Researcher: The target is an isochorismatase-like domain-containing protein from the Terrabacteria group.

Target sequence: MIDPSSTALIMIDMQNGFINEASPLCIAGAKKSIPACRRVLEYARENVVPVYHVVRRYAADGSDVEPCRYDIWKDERPLSDACPEEIGSLEPAELAPLADEVTVVKPRFSAFFQTDLHARLQKQGIDTLLLTGTTTPNCIRSTCYDALSYNYDVIVVEDATSSRNEDVQRANMEDMAFIGARIIRSVDL

Starting minibinder: KPWEKSGDDPRALARFARQLRDRFLARAEASSRGEIPLADPVRALEDYLELLPFAREQARERARRRR

Modelled complex:
């Protein structure tokens, strides 16, 4: 069903600053998705599927934080070098990158916006993306639509994504399926 | 092994070879800096070498079909 030779795993924003409840940017469902994210990561490693860890890293002075996020960010400065690691930019140990896996730092929501992700994927002959990470309605959905616009086949691994609640998760998953993304669960790999 | 499911598609074999080569090189570099144990790049190299006999047989079969 999935061709590993032309597939890439895109793991988005599975970082302590989005997962840990101490963070003002915490996504309630993100922690629960870690076991599924780990399963997909293990699948990719076993099947020689290249892995891209797409992450946020904010400057300590907040100069690169989105205006729409700045007020919630400014006091605790999550996802930066100016905050404790528990709300910092690192991924949990279970999801930490291996030496051959690529880290792409994105300035905004889509993994494609002002990054070299598309060029990297084209150089590797990738035509299919496995999307995992958080948040389903935001970074996942915007990445999904950019990927579809570039004519990638998009597979969203439903249980390896997360939202602030189940209604948001369901509605956004249904809409991505409607527009042509394929929806699977991690156990279907 | 994932390349066994791709059959004799030379583009898929080339992509696997590239990914396995890149995996080995990246892990070998990290090991040389003391960041990971030597066993990691050795295992990656073993995976890469397992591809060779499979690719060789596919090339022979493709040549036989081109009469």
């Amino acid at each position: 069903m999935i061709d590993p030779s032309s597939t890439a795993l895109i793991m988005i924003d599975m970082q302590n600053g989005f997962i840990n409840e101490a963070s003002p940017l915490c996504i309630a469902g993100a922690k629960k998705s870690i076991p599924a994210c780990r399963r997909v990561l293990e699948y990719a490693r076993e099947n020689v599927v290249p892995v891209y860890h797409v992450v946020r890293r904010y400057a300590a002075d907040g100069s690169d934080v989105e205006p729409c996020r700045y007020d919630i960010w400014k006091d605790e400065r999550p996802l930066s070098d100016a905050c404790p690691e528990e709300i910092g930019s690192l991924e949990p140990a279970e999801l930490a990158p291996l030496a051959d896996e690529v880290t792409v730092v994105k300035p905004r929501f889509s993994a494609f916006f002002q990054t070299d992700l598309h060029a990297r994927l084209q150089k590797q002959g990738i035509d299919t993306l496995l999307l995992t990470g958080t948040t389903t309605p935001n970074c996942i959905r915007s990445t999904c639509y950019d990927a579809l616009s570039y004519n990638y086949d998009v597979i969203v691994v439903e249980d390896a994504t997360s939202s602030r609640n189940e209604d948001v998760q369901r509605a956004n998953m249904e809409d991505m399926a409607f527009i042509g993304a394929r929806i699977i669960r991690s156990v279907d790999l | 092994k994932p390349w066994e499911k791709s059959g004799d598609d030379p583009r898929a074999l080339a992509r696997f070879a590239r990914q396995l080569r890149d995996r080995f090189l990246a892990r070998a570099e990290a090991s040389s800096r003391g960041e990971i144990p030597l066993a990691d790049p050795v295992r990656a190299l073993e995976d890469y070498l397992e591809l060779l006999p499979f690719a060789r047989e596919q090339a022979r079969e493709r040549a036989r079909r081109r009469r």

Modeller: All structures and binding effects here are computed rather than measured, and may be mistaken.

Researcher: Binder F16, in the first helix, rests against target P4, S5 and V48. Is F16W something I'd regret ordering?

Modeller: Probably; predicted binding gets worse. Tryptophan keeps the same partners, but binder P2 leaves target P4, and binder D9 ends up near the similarly charged target D3. The larger ring may nudge the neighbouring loop out of place.

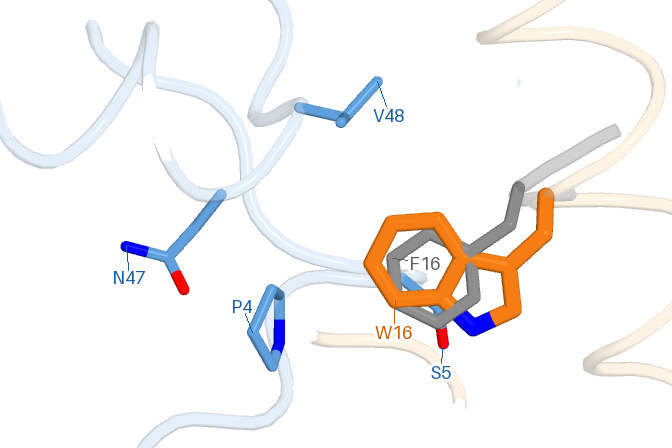
F16W beside target P4, S5, N47 and V48, with the old side chain gray, the new one orange and target residues blue. Here and below, any dashes link polar atoms that lie close in one sampled model; a bond that most other predictions lack is treated as absent in the text.

Researcher: In the same helix, A12 grazes target S5 and R18 grazes target Q124. Would A12N with R18T give a stronger or weaker binder?

Modeller: Weaker, by prediction. N12 hydrogen-bonds to target S5, while T18 makes no lasting contact. Binder R15 loses its hydrogen bonds to S5, and binder Q19 its bond to Q124. The new bond apparently doesn't cover those losses, though I can't separate the edits.

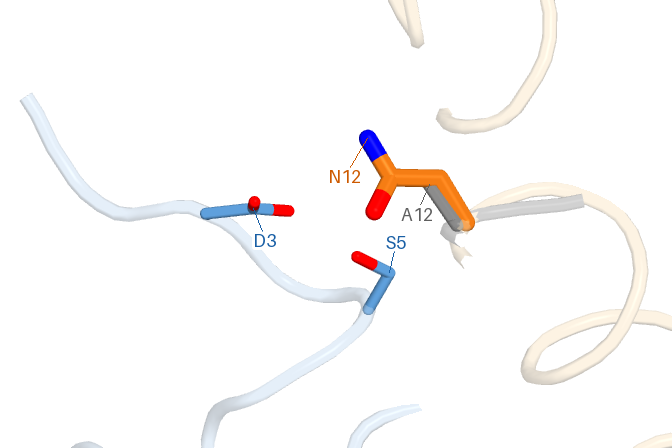
A12N with target D3 and S5.

Researcher: Binder Q19 lies against target V48 and P50 and hydrogen-bonds to Q124. Is Q19Y, together with A12E beside target S5, predicted to improve on the reference?

Modeller: No, it's a large step backward, with no reliable binding pose. Tyrosine might crowd the site, or glutamate might repel target D3.

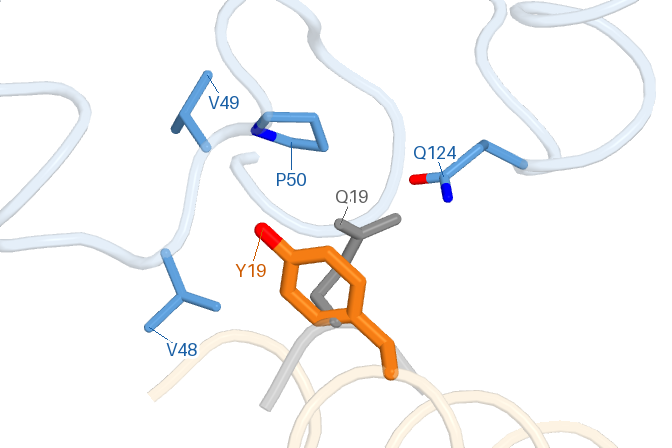
Q19Y with target V48, V49, P50 and Q124.

Researcher: Binder R15 hydrogen-bonds to target S5 and touches G125. True or false: R15S plus Q19Y weakens binding.

Modeller: True, it's predicted to be far weaker, again without a trustworthy pose. Serine probably lacks arginine's reach. Tyrosine is common to both of these variants, which makes it suspect, but it never appears alone.

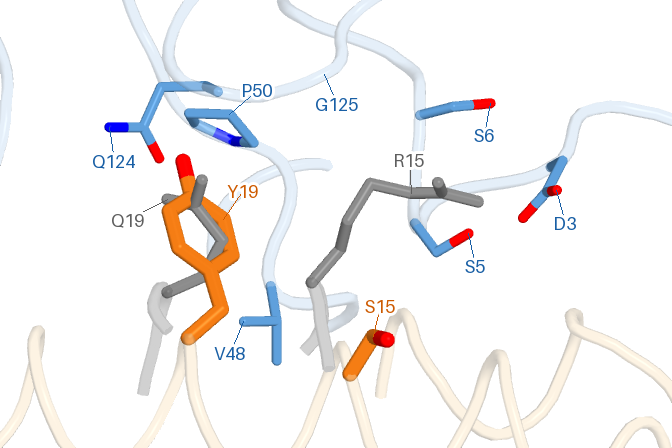
Q19Y and R15S overlaid on the earlier pose, near target S5, V48, P50, Q124 and G125.

Researcher: Binder V42, in the second helix, has no stable target contact. Explain what V42R does to binding.

Modeller: It leaves predicted binding about unchanged. Arginine doesn't engage the target either, which likely explains it, although binder P2 slips off target P4. The starting design remains the reference.

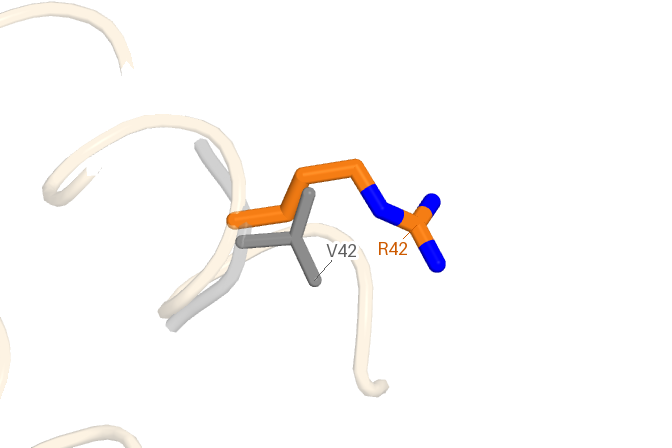
V42R, with no target residue near enough to draw.

Researcher: Back to binder F16, against target P4, S5 and V48. Would I regret ordering F16L?

Modeller: Probably; modelled binding drops. Leucine retains only S5. Binder P2 and K5 pick up target V48 and P4 respectively, and binder Q19 trades Q124 for the S5 backbone. Leucine seems too small to cover what the ring covers.

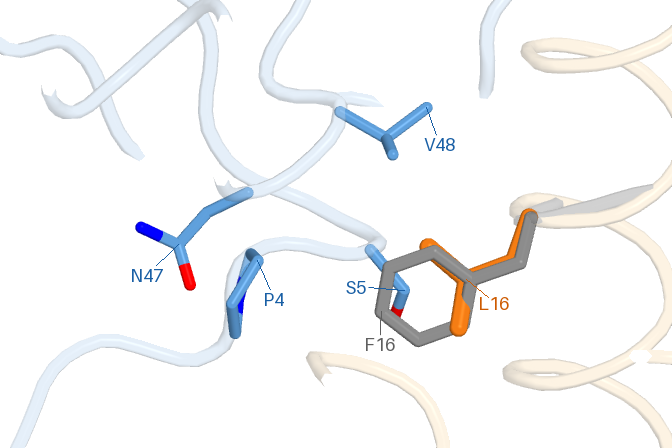
F16L with target P4, S5, N47 and V48.

Researcher: R23, in the binder's first helix, forms a salt bridge with target D100 and hydrogen-bonds to the target R45 backbone. With R23N, is the binder stronger or weaker?

Modeller: Far weaker in the prediction, and its placement becomes uncertain. Short, neutral asparagine cannot form the salt bridge and probably can't span both partners.

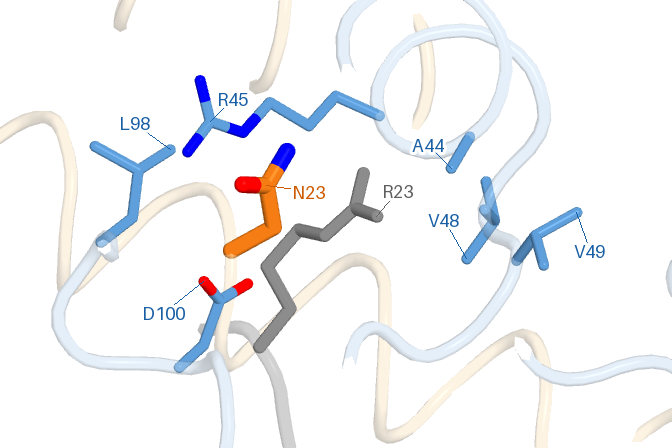
R23N with target R45, V48 and D100.

Researcher: Along that helix, L20 touches target V48 and A26 touches target D100. Is L20Q with A26G expected to beat the reference?

Modeller: No, it falls far behind, with no dependable pose. Glutamine makes a hydrophobic contact polar, and glycine removes a methyl group and tends to loosen helices. Either could be responsible.

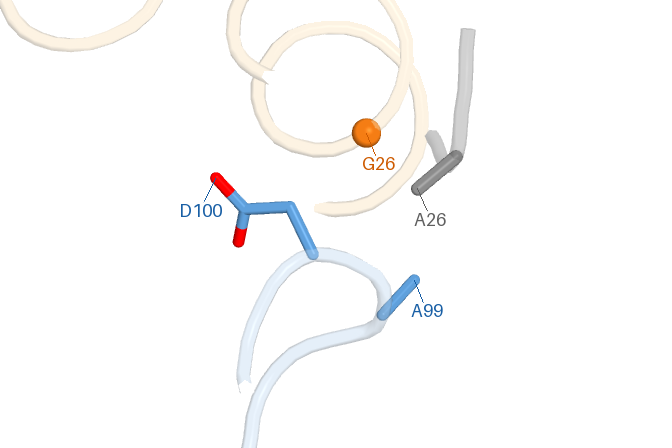
A26G with target A99 and D100.

Researcher: S6, in the binder's opening loop, skims target D3, and D22, in the first helix, skims target Q124. True or false: S6Y with D22R weakens binding.

Modeller: False, predicted binding strengthens, and this variant becomes the reference. Y6 lies against target D3 and hydrogen-bonds to it, while R22 bonds to the target D100 backbone. Binder A26 gains target A99, though binder P2 leaves P4. Longer side chains plausibly close gaps at both ends, and a positive charge should suit the area around D100. The credit belongs to the pair.

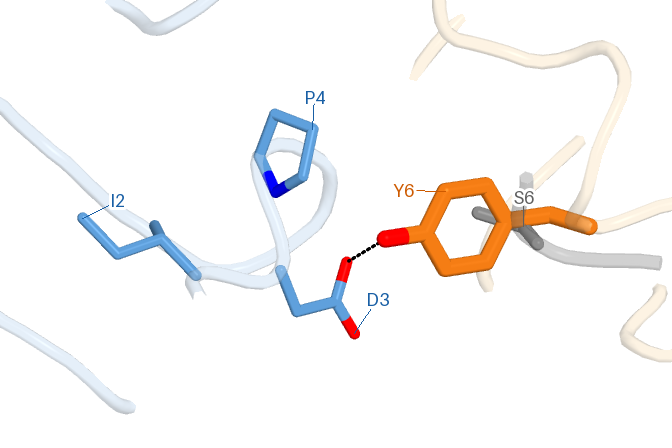
S6Y with target I2, D3 and P4.

Researcher: In this reference, binder F16 still covers target P4, S5 and V48. What does F16L do here?

Modeller: It sharply impairs predicted binding. Leucine now holds only V48. The binder's loop finds new contacts with target S5, N47 and V48, but binder A26 loses target A99. Again, rearrangement seems unable to replace the ring.

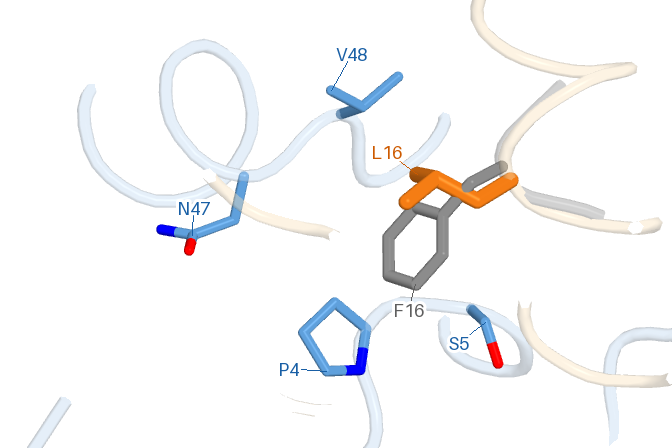
F16L with target P4, S5, N47 and V48.

Researcher: Binder R27, further along the first helix, also forms a salt bridge with target D100. Is R27F an order I'd regret?

Modeller: Probably; computed binding gets much worse. Phenylalanine only brushes D100. The lost charge pairing is the likely cause, even with binder R23 still present.

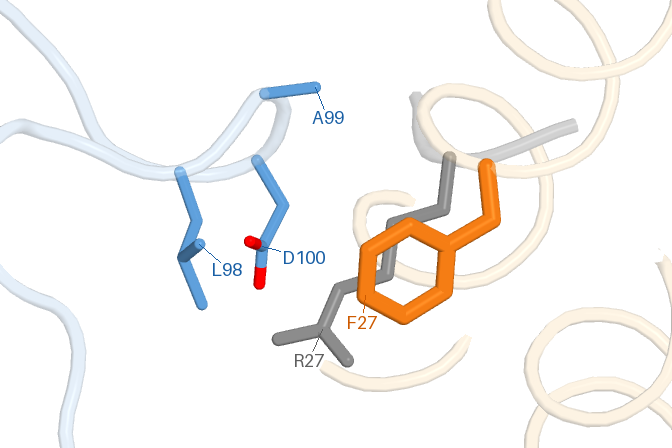
R27F with target L98, A99 and D100.

Researcher: If F16W is made on the current reference, replacing the ring against target P4, S5 and V48, is binding stronger or weaker?

Modeller: Weaker, as modelled. Tryptophan keeps S5 and V48 but loses P4. Binder W3 reaches V48, while binder Y6 loses its hydrogen bond to target D3. With both larger and smaller replacements doing worse, phenylalanine appears well sized.

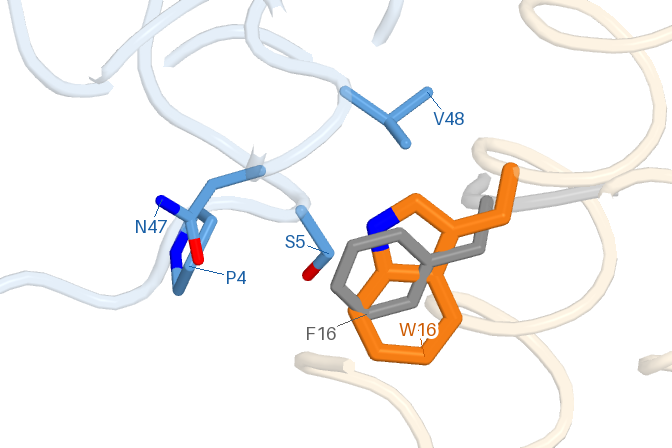
F16W with target P4, S5, N47 and V48.

Researcher: Binder Y6 hydrogen-bonds to target D3, while binder Q19 touches target P50 and bonds to Q124. Is Y6L with Q19T a predicted improvement?

Modeller: No, a step backward. L6 still touches D3 and T19 touches target V48, but neither hydrogen-bonds to the target. Those losses may outweigh the contacts that binder P2 gains with V48 and binder R23 with target A44 and R45.

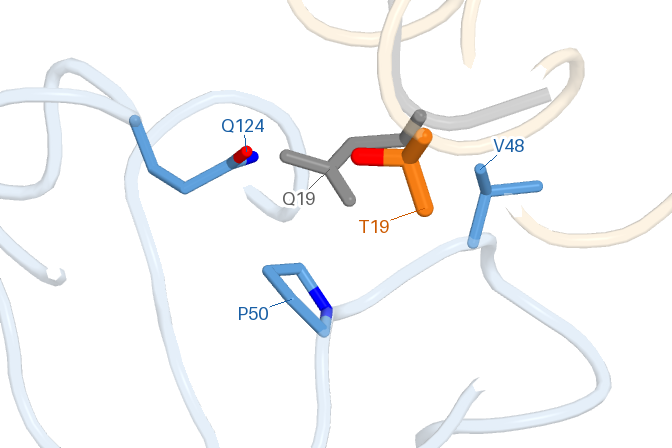
Q19T with target V48, P50 and Q124.

Researcher: P2, near the start of the binder's loop, sits against target N47. True or false: P2D weakens binding.

Modeller: True, and greatly, according to the prediction. Aspartate makes no persistent contact, and binder Y6 comes away from target D3 altogether. Proline's rigidity may help hold this loop in position.

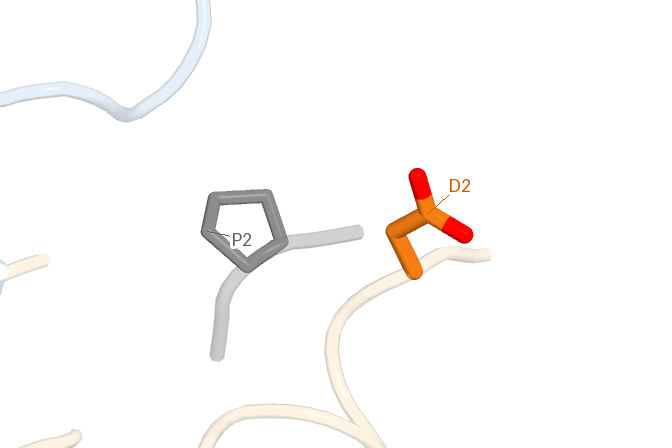
P2D with the old binder overlaid on the new pose, and no target residue near enough to draw.

Researcher: What does P2N with R27W do, replacing the binder's contact with target N47 and a salt bridge to target D100?

Modeller: It severely impairs predicted binding, leaving no credible pose. That fits the separate losses of proline and arginine at these positions, but doesn't tell me which matters more.

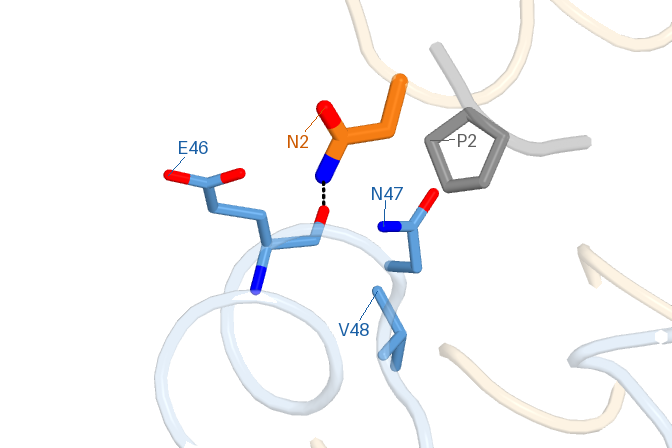
P2N with target E46, N47 and V48.

Researcher: Binder R22 bonds to the target D100 backbone, while A39, in the second helix, has no regular target contact. Would I regret R22D with A39D?

Modeller: Probably; expected binding declines. D22 merely grazes target Q124, and D39 stays unengaged. Binder A26 loses target A99, and binder Y6 shifts its hydrogen bond from target D3 to the I2 backbone. This suggests R22 contributes, although A39D clouds the comparison.

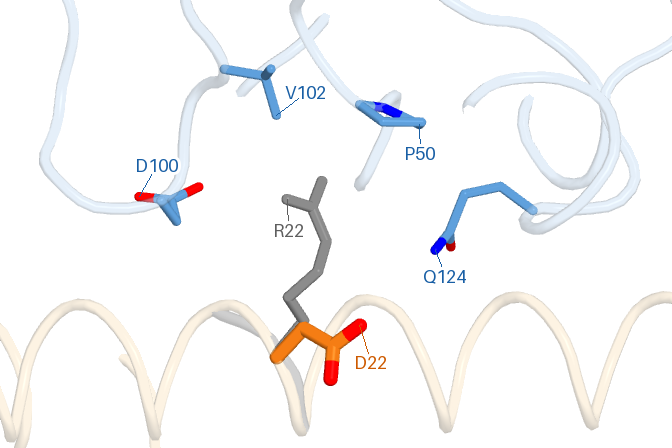
R22D with target P50, D100, V102 and Q124.

Researcher: Binder R23 still links the target's R45 backbone and D100. Would R23F make the binder stronger or weaker?

Modeller: Far weaker, the prediction says, with no convincing pose. A bulky ring substitutes no better than asparagine, so the site probably needs arginine's combination of reach, charge and hydrogen bonding.

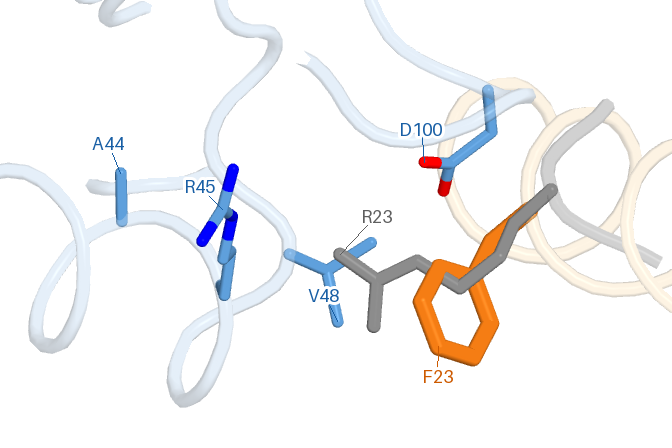
R23F with target A44, R45, V48 and D100.

Researcher: Binder Q19 touches target P50 and hydrogen-bonds to Q124. Is Q19R predicted to improve on the reference?

Modeller: Yes, an improvement, and it becomes the reference. Arginine hydrogen-bonds to the backbone of target P4, S5 and V48, and lies against S5, V48 and P50. The Q124 bond goes, as does a bond from binder R15 to S5. Arginine's long, flexible chain likely reaches backbone carbonyls in both target loops, tying them to the helix.

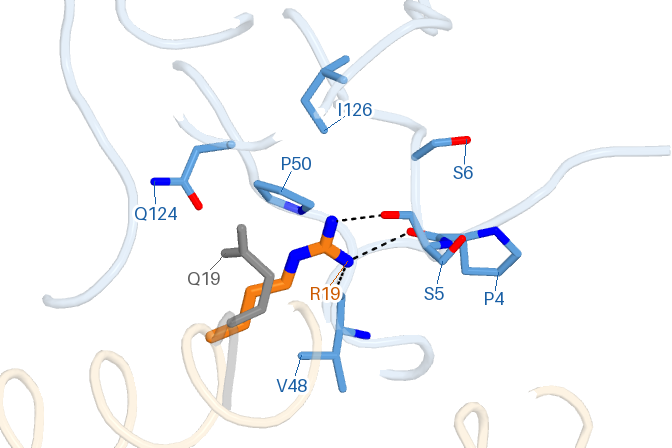
Q19R with target P4, S5, V48, P50 and Q124.

Researcher: Which design is best overall?

Modeller: The one carrying S6Y, Q19R and D22R. It is predicted to bind far better than the start, with a confidently modelled interface.

Final sequence: KPWEKYGDDPRALARFARRLRRRFLARAEASSRGEIPLADPVRALEDYLELLPFAREQARERARRRR

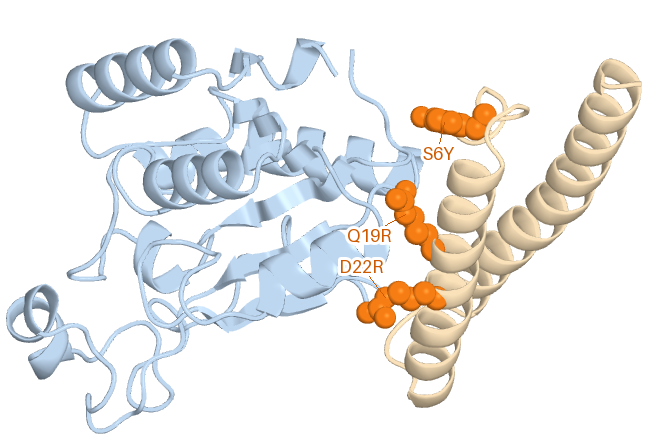
The final complex, with the target pale blue, the binder pale orange and side chains that differ from the start as orange spheres.

Researcher: What does this target want from a binder?

Modeller: The predictions favor a helix that presents arginines to the target's loops. Binder R23 and R27 pair with target D100, R22 reaches its backbone, and R19 bonds to the backbone around target P4, S5 and V48. Beside those residues, phenylalanine at binder position 16 fits better than leucine or tryptophan. In the binder's loop, they favor proline at position 2, against target N47, and tyrosine at 6, against target D3. Hydrophobic L20 and small A26 look worth keeping, though the evidence for these, Y6 and R22 comes from paired edits.

The predictions argue against neutral replacements at binder positions 23 and 27, resizing F16, or swapping P2 for a polar residue, and less certainly against tyrosine at 19. They show no gain from adding charge to the second helix, away from the target.